User: A tryptophan in one of the target's loops lies against two neighbouring residues of my 71-residue minibinder. The target is a DUF192 domain-containing protein from Alphaproteobacteria.

Target: MSHATTFIPTLRRHAPVIVWIIALATLWSASPVQAQQELPLEILVIETLAGKHLFQVEVARTDTQRAVGLMWRERMDPNKGMLFDFKNERFVTMWMKNTPLSLDMLFISIDGRIATIATHTRPYSTERIHSGVKIGAVLELLAGTAERLGIAPGDLVRHSMFGDPP

Starting binder: MINFYDDDMSEERGKKVALDIFKKYLSPEEKAEVLKKFAEKPDEKAKAKNEDDLIGLAAYYYLFIKDEEEE

Predicted structure:
Amino acid sequence: MSHATTFIPTLRRHAPVIVWIIALATLWSASPVQAQQELPLEILVIETLAGKHLFQVEVARTDTQRAVGLMWRERMDPNKGMLFDFKNERFVTMWMKNTPLSLDMLFISIDGRIATIATHTRPYSTERIHSGVKIGAVLELLAGTAERLGIAPGDLVRHSMFGDPP
Amino acid sequence: MINFYDDDMSEERGKKVALDIFKKYLSPEEKAEVLKKFAEKPDEKAKAKNEDDLIGLAAYYYLFIKDEEEE
């Protein structure tokens, strides 16, 4: 008996690829909110003519920690900040890539003296912000903090990285 | 928020840092964007030695190489 060629024996196959792509995209768009990672907080004091101002700062000490900085941080308490420890004095270039917060950047010599301040940095900007002189640390605070507290070049930043007691 | 170009960090160290950031900090949407933008760089893509090197290189360009500003 000659076999009849059944062209398509099973048309109960799955939905078109487009349907599967849409389903995957829907699951993807429901992805969980990415958690913010904070480094351990350390006490830092800025001594100004107006008095002493206490902050709790995360300290970026590794290549990865410094490179990430405050990237993707949507919020930060006004009494907090991030201290970038460069280990030795060097010219430093910062930027605001992937950074939603507007910041004040304090460029600090290895002895704890503020050399220069860049205020109200532009969120998400890839424009380079140069230290202009050799420095050992950068302290990032919320934009406007330096003006509000009277923090100026020449003021002293006290933290254990500058040889200060805890 | 250091620019690796001005920080004296070698490209090899920068790629390792970028790979670490890609794995630990980027959302699925950001990972897709990293790879999408790197597809626009076929000469650089050809330099990759393996998948981690490819991802590290792609992340390096996305995170640490200044893009031209949008108009």

How do they fit together?

Model: The structures are models, so every binding effect here is computed rather than measured. That tryptophan is target W72, met by binder L26 and E30. The binder's first helix runs along target D63, T64 and V68, while its N-terminal loop makes backbone hydrogen bonds with target R66, T93 and W95. Each variant is compared with the baseline, the best design so far.

User: How does D67→R, in the binder's C-terminal loop, stack up against the baseline?

Model: Roughly level in predicted binding. D67 has no steady contact, whereas arginine puts a positive charge near target K97. Binder E70 gains a salt bridge with that lysine, perhaps offsetting the repulsion. D67 stays.

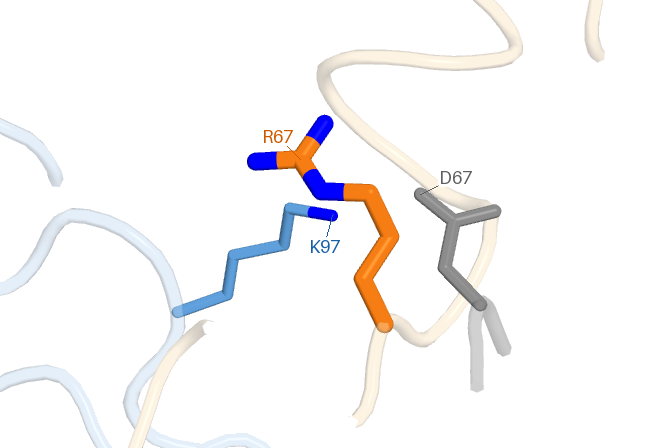
D67→R beside target K97, with the old side chain gray, the new one orange and the target's residues blue. Throughout, dashed lines are the polar contacts of just the one model drawn; only those that persist from model to model count as bonds in the text.

User: Does Y62→K, in helix 4, bind more tightly?

Model: No, predicted binding is essentially unchanged. Both residues hydrogen-bond to target K97 through their backbone, which probably explains why the side chain matters little. Binder M1 loses its contact with target T99, and the swap is not kept.

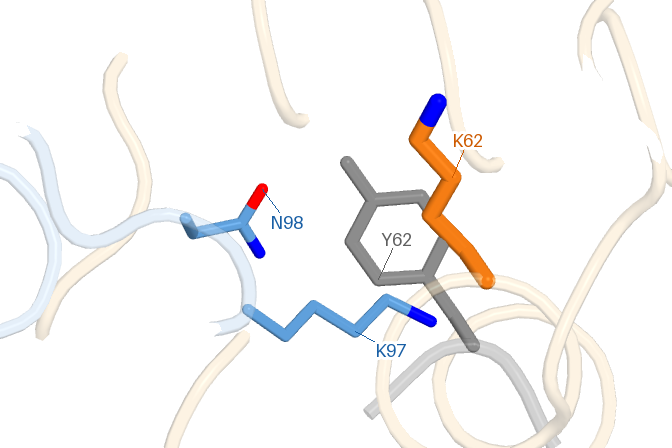
Y62→K with target K97 and N98.

User: With E30→Q in helix 2, does the binder become less sticky?

Model: No, it is predicted to become stickier. Glutamate hydrogen-bonds to target W72, while neutral glutamine only grazes it. Binder Y25 trades contact with W72 for target T64, and binder I65 gains a backbone hydrogen bond to target K97. The benefit may come from these adjustments elsewhere. Q30 joins the baseline.

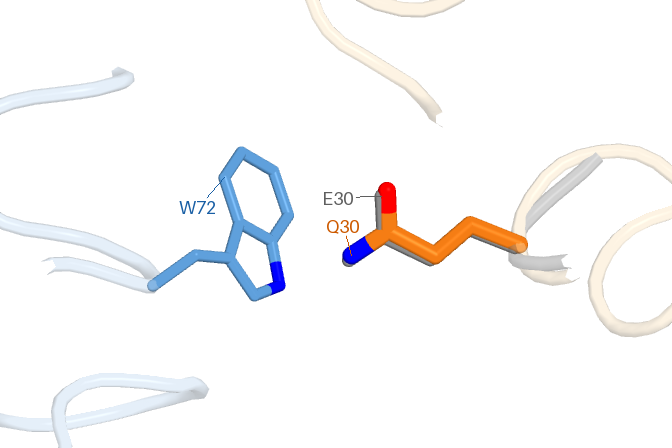
E30→Q near target W72, with the old binder laid onto the new pose.

User: If I introduce K36→R, also in helix 2, does binding go down?

Model: No, it holds steady in the model. Neither positive side chain makes steady contact with the target, although binder K66 now lies near the like charge of target R128. The baseline is unchanged.

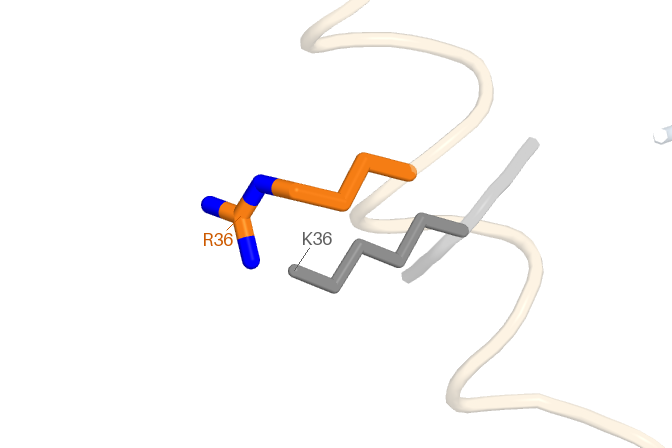
K36→R, with no target residue close enough to draw.

User: Do R13→G in helix 1 and L26→V in the following loop push affinity up or down?

Model: Far down, by prediction. In the baseline, R13 forms a salt bridge with target D63 and L26 rests against target W72. The variant has no reliable modelled placement. Glycine removes the charge and may loosen the helix, and valine has less reach, but either swap or both could be responsible. Neither is kept.

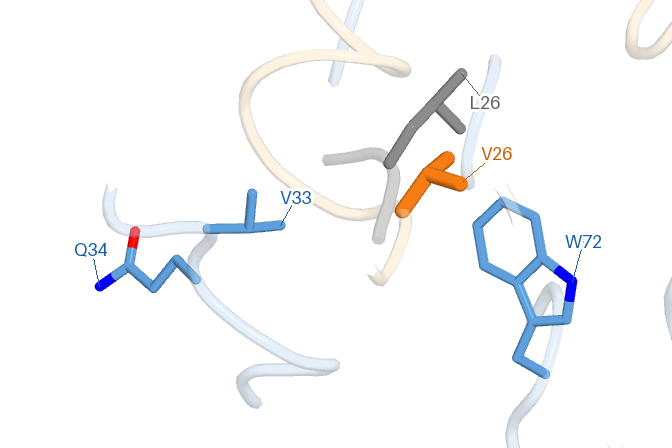
L26→V with target V33, Q34 and W72.

User: How does K23→W, in helix 1, compare?

Model: Its predicted binding is far behind. K23 has no steady target contact, and with tryptophan the complex cannot be modelled with confidence. The contacts offer no explanation, though a bulky ring may be hard to accommodate here. K23 stays.

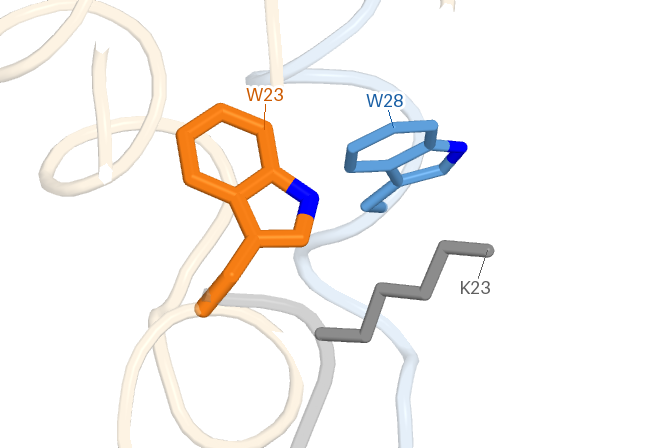
K23→W near target W28, with the variant laid onto the earlier design's pose.

User: Does F4→L, in the N-terminal loop, give tighter binding?

Model: No, computed binding is about the same. Phenylalanine lies against target D63 and A67. With leucine the binder shifts, position 4 meets target R128 instead, and binder M1 loses target G69. The aromatic ring seems dispensable, but the swap is not adopted.

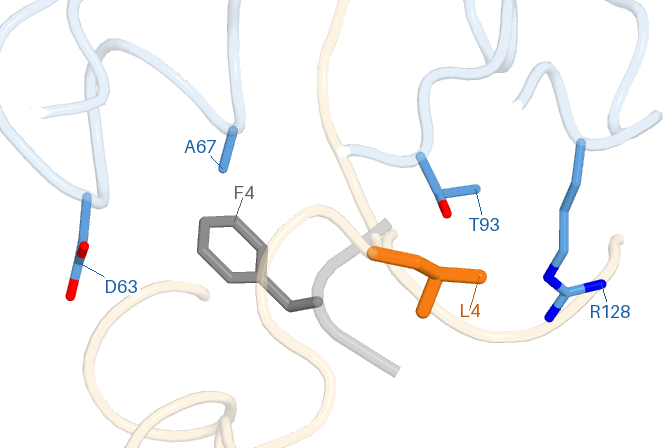
F4→L with target D63, A67, T93 and R128.

User: Is the binder less sticky with I65→L in helix 4?

Model: No, it is expected to be equally sticky. Either hydrophobic residue keeps the backbone hydrogen bond to target K97. The pose moves, bringing binder I2 against target M94 and binder Y25 against target Q37, without a net benefit. I65 stays.

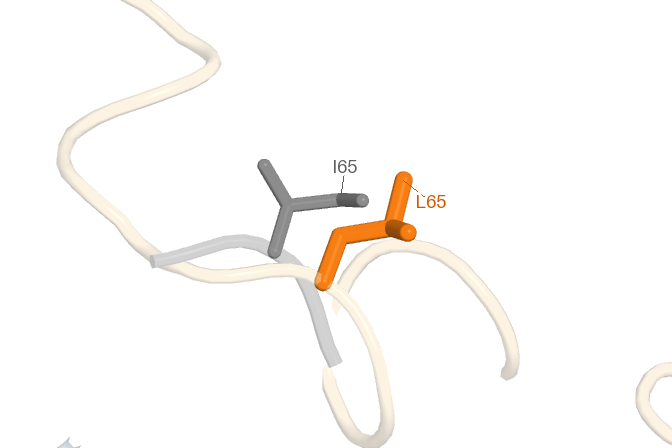
I65→L, with no target residue near enough to show.

User: If I put I21→H into helix 1, does binding drop?

Model: Yes, the predicted drop is large. Isoleucine makes a hydrophobic contact with target V68, and the histidine variant settles into no dependable pose. A polar, flat ring probably suits that nonpolar spot poorly, so I21 remains.

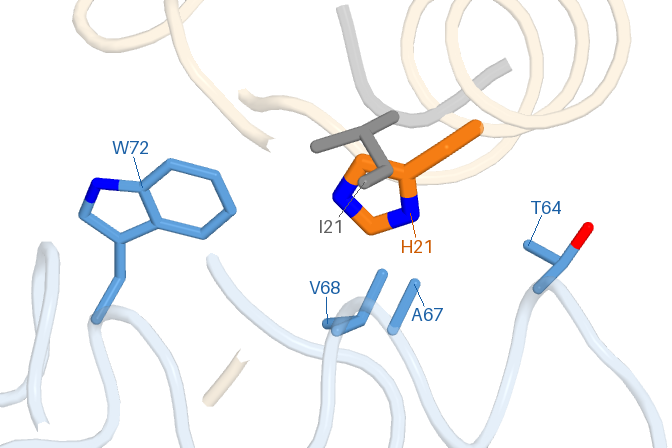
I21→H with target T64, A67, V68 and W72.

User: Which way does Y25→F, in the same helix, move affinity?

Model: Down, in the prediction. Tyrosine touches target Q36, T64 and V68, while phenylalanine keeps only V68. The pose shifts, and binder N3 loses its backbone hydrogen bond with target T93. The hydroxyl may help the ring sit between polar neighbours. Y25 stays.

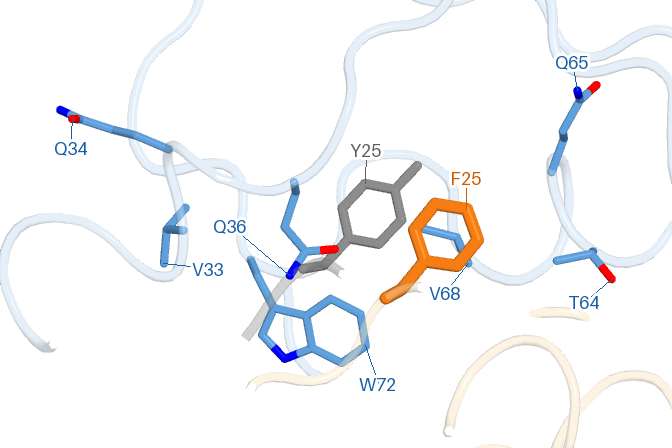
Y25→F with target V33, Q34, Q36, T64, Q65, V68 and W72.

User: How do F4→P and K36→R together stack up?

Model: Ahead of the baseline in predicted binding. Proline keeps the contact with target A67 but gives up D63, and R36 still has no steady partner. Binder D7 gains a salt bridge with target R90, while the bonds from binder N3 to target T93 and binder I65 to target K97 disappear, as does binder Y25's contact with target T64.

Since K36→R alone makes no difference, proline is the likelier cause, perhaps by restricting the loop's shape. Both swaps carry forward.

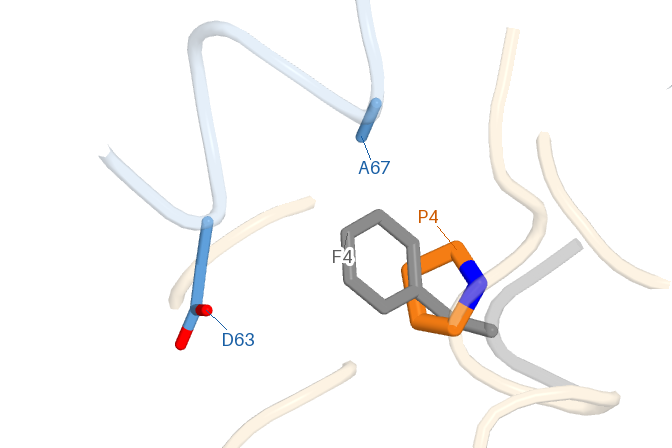
F4→P with target D63 and A67.

User: Does P4→L then bind more tightly?

Model: No, modelled binding is weaker. Both residues touch target A67, and binder N3 regains its bond with target T93. However, the salt bridge from binder D7 to target R90 goes, along with binder D20's packing against target T64 and binder L63's backbone bond to target K97. This fits the idea that proline helps by shaping the loop. P4 stays.

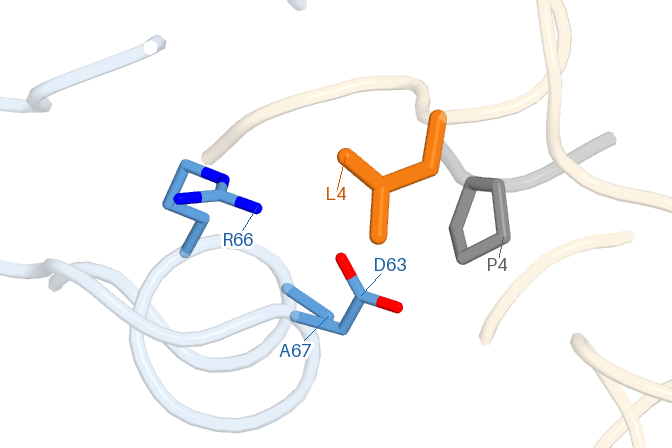
P4→L with target D63, R66 and A67.

User: Do P4→F and Y25→L together make the binder less sticky?

Model: Yes, it is predicted to be much less sticky. Phenylalanine still meets target A67, but where tyrosine rests on target Q37 and V68, leucine only brushes T64 and V68. Binder V17 and I21 gain contact with target T64, while binder I2 loses its backbone bond with target R66. A looser loop and the missing tyrosine ring could both contribute. Neither swap is kept.

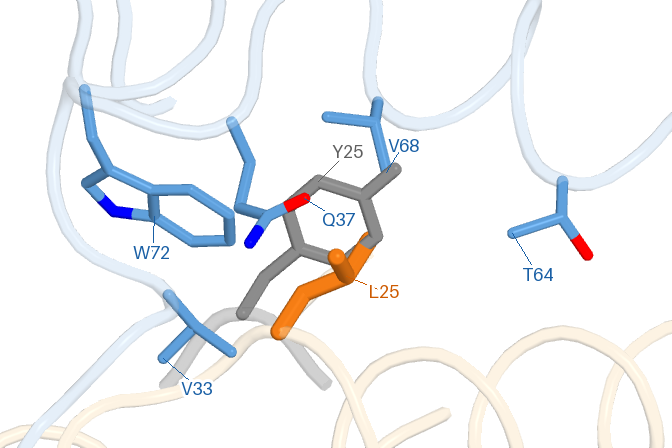
Y25→L with target V33, Q37, T64, V68 and W72.

User: If I combine N3→L, in the N-terminal loop, with Y25→L, does binding go down?

Model: Yes, it falls sharply in the model. N3 touches target W95, and leucine adds target T93 and R128, including a backbone hydrogen bond with T93. Yet L25 only skims the target, and binder D7 loses its salt bridge with target R90. Y25→L is the shared suspect in these paired swaps, though no variant tests it alone. The baseline stands.

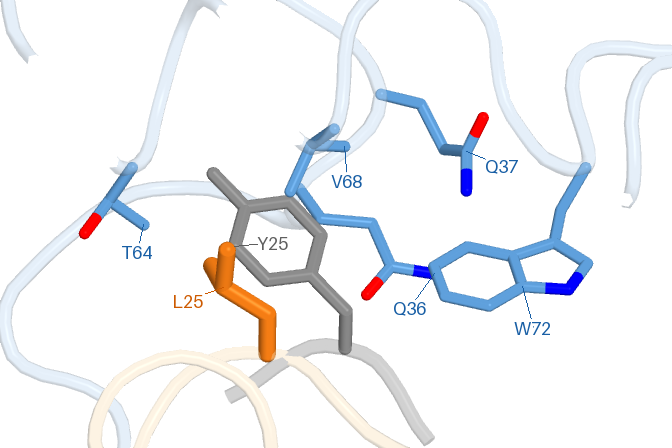
Y25→L with target Q36, Q37, T64, V68 and W72.

User: Does M1→E, at the binder's N-terminus, push affinity up or down?

Model: Up, as computed. Like methionine, glutamate nestles against target V68, G69, L70 and M71 and keeps the backbone pairing with target W95. It adds hydrogen bonds to target T99 and the backbone of L70, and binder I2 moves from target A67 to M94.

The backbone bond to target E140 is lost, and the new negative charge sits near that glutamate. The added hydrogen bonds apparently outweigh these costs. E1 enters the baseline.

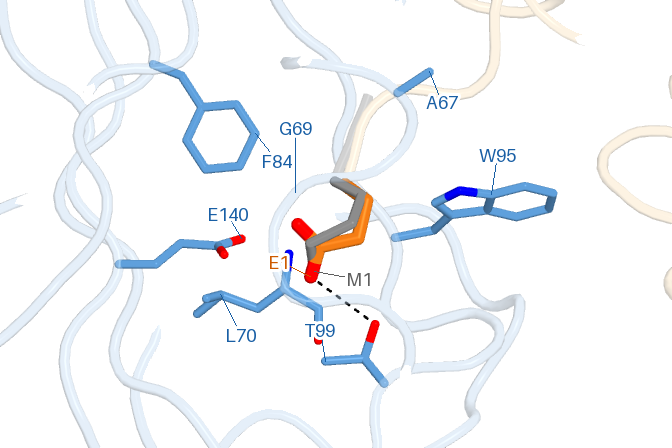
M1→E with target A67, G69, L70, F84, W95, T99 and E140.

User: How does K66→D, in the C-terminal loop, compare?

Model: It comes out ahead in predicted binding. K66 has no steady contact in this baseline, and aspartate lightly touches target K97. Binder P28 gains contact with target W28, and binder D67 with target T126. No salt bridge appears at position 66, but a negative charge plausibly suits the area around target K97 and R128. The swap is kept.

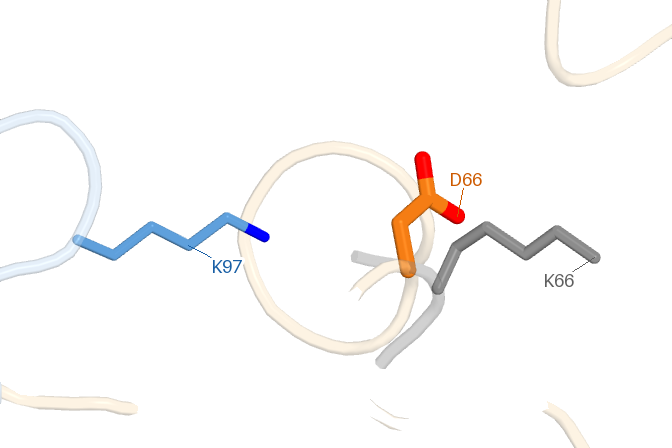
K66→D beside target K97.

User: Which design is best overall, and what does this target want?

Model: The best carries M1→E, F4→P, E30→Q, K36→R and K66→D. It is predicted to bind far better than the start, with a confidently modelled interface.

Final binder: EINPYDDDMSEERGKKVALDIFKKYLSPEQKAEVLRKFAEKPDEKAKAKNEDDLIGLAAYYYLFIDDEEEE

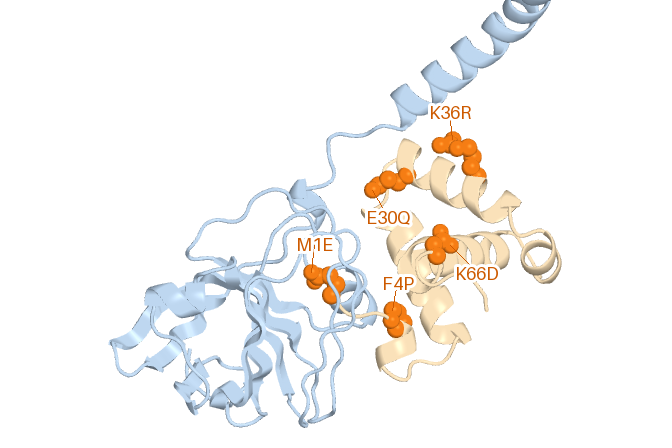
The final complex, with the target pale blue, the binder pale orange and side chains that differ from the start as orange spheres.

The predictions favor an N-terminal loop that pairs its backbone with target R66 and W95, with a hydrogen-bonding glutamate at binder position 1 and proline at 4. Binder D6 and D7 form salt bridges with target R128 and R90, and binder R13 with target D63, though none is tested alone.

Around target V68 and W72, the models favor hydrophobic I21 and the full tyrosine at binder position 25, with L26 alongside and glutamine over glutamate at 30. Near target K97, they prefer aspartate to lysine at 66, while positions 36, 62, 65 and 67 tolerate the swaps tried.

They argue against histidine at 21, tryptophan at 23, trimming Y25, replacing P4 with leucine, and combining R13→G with L26→V.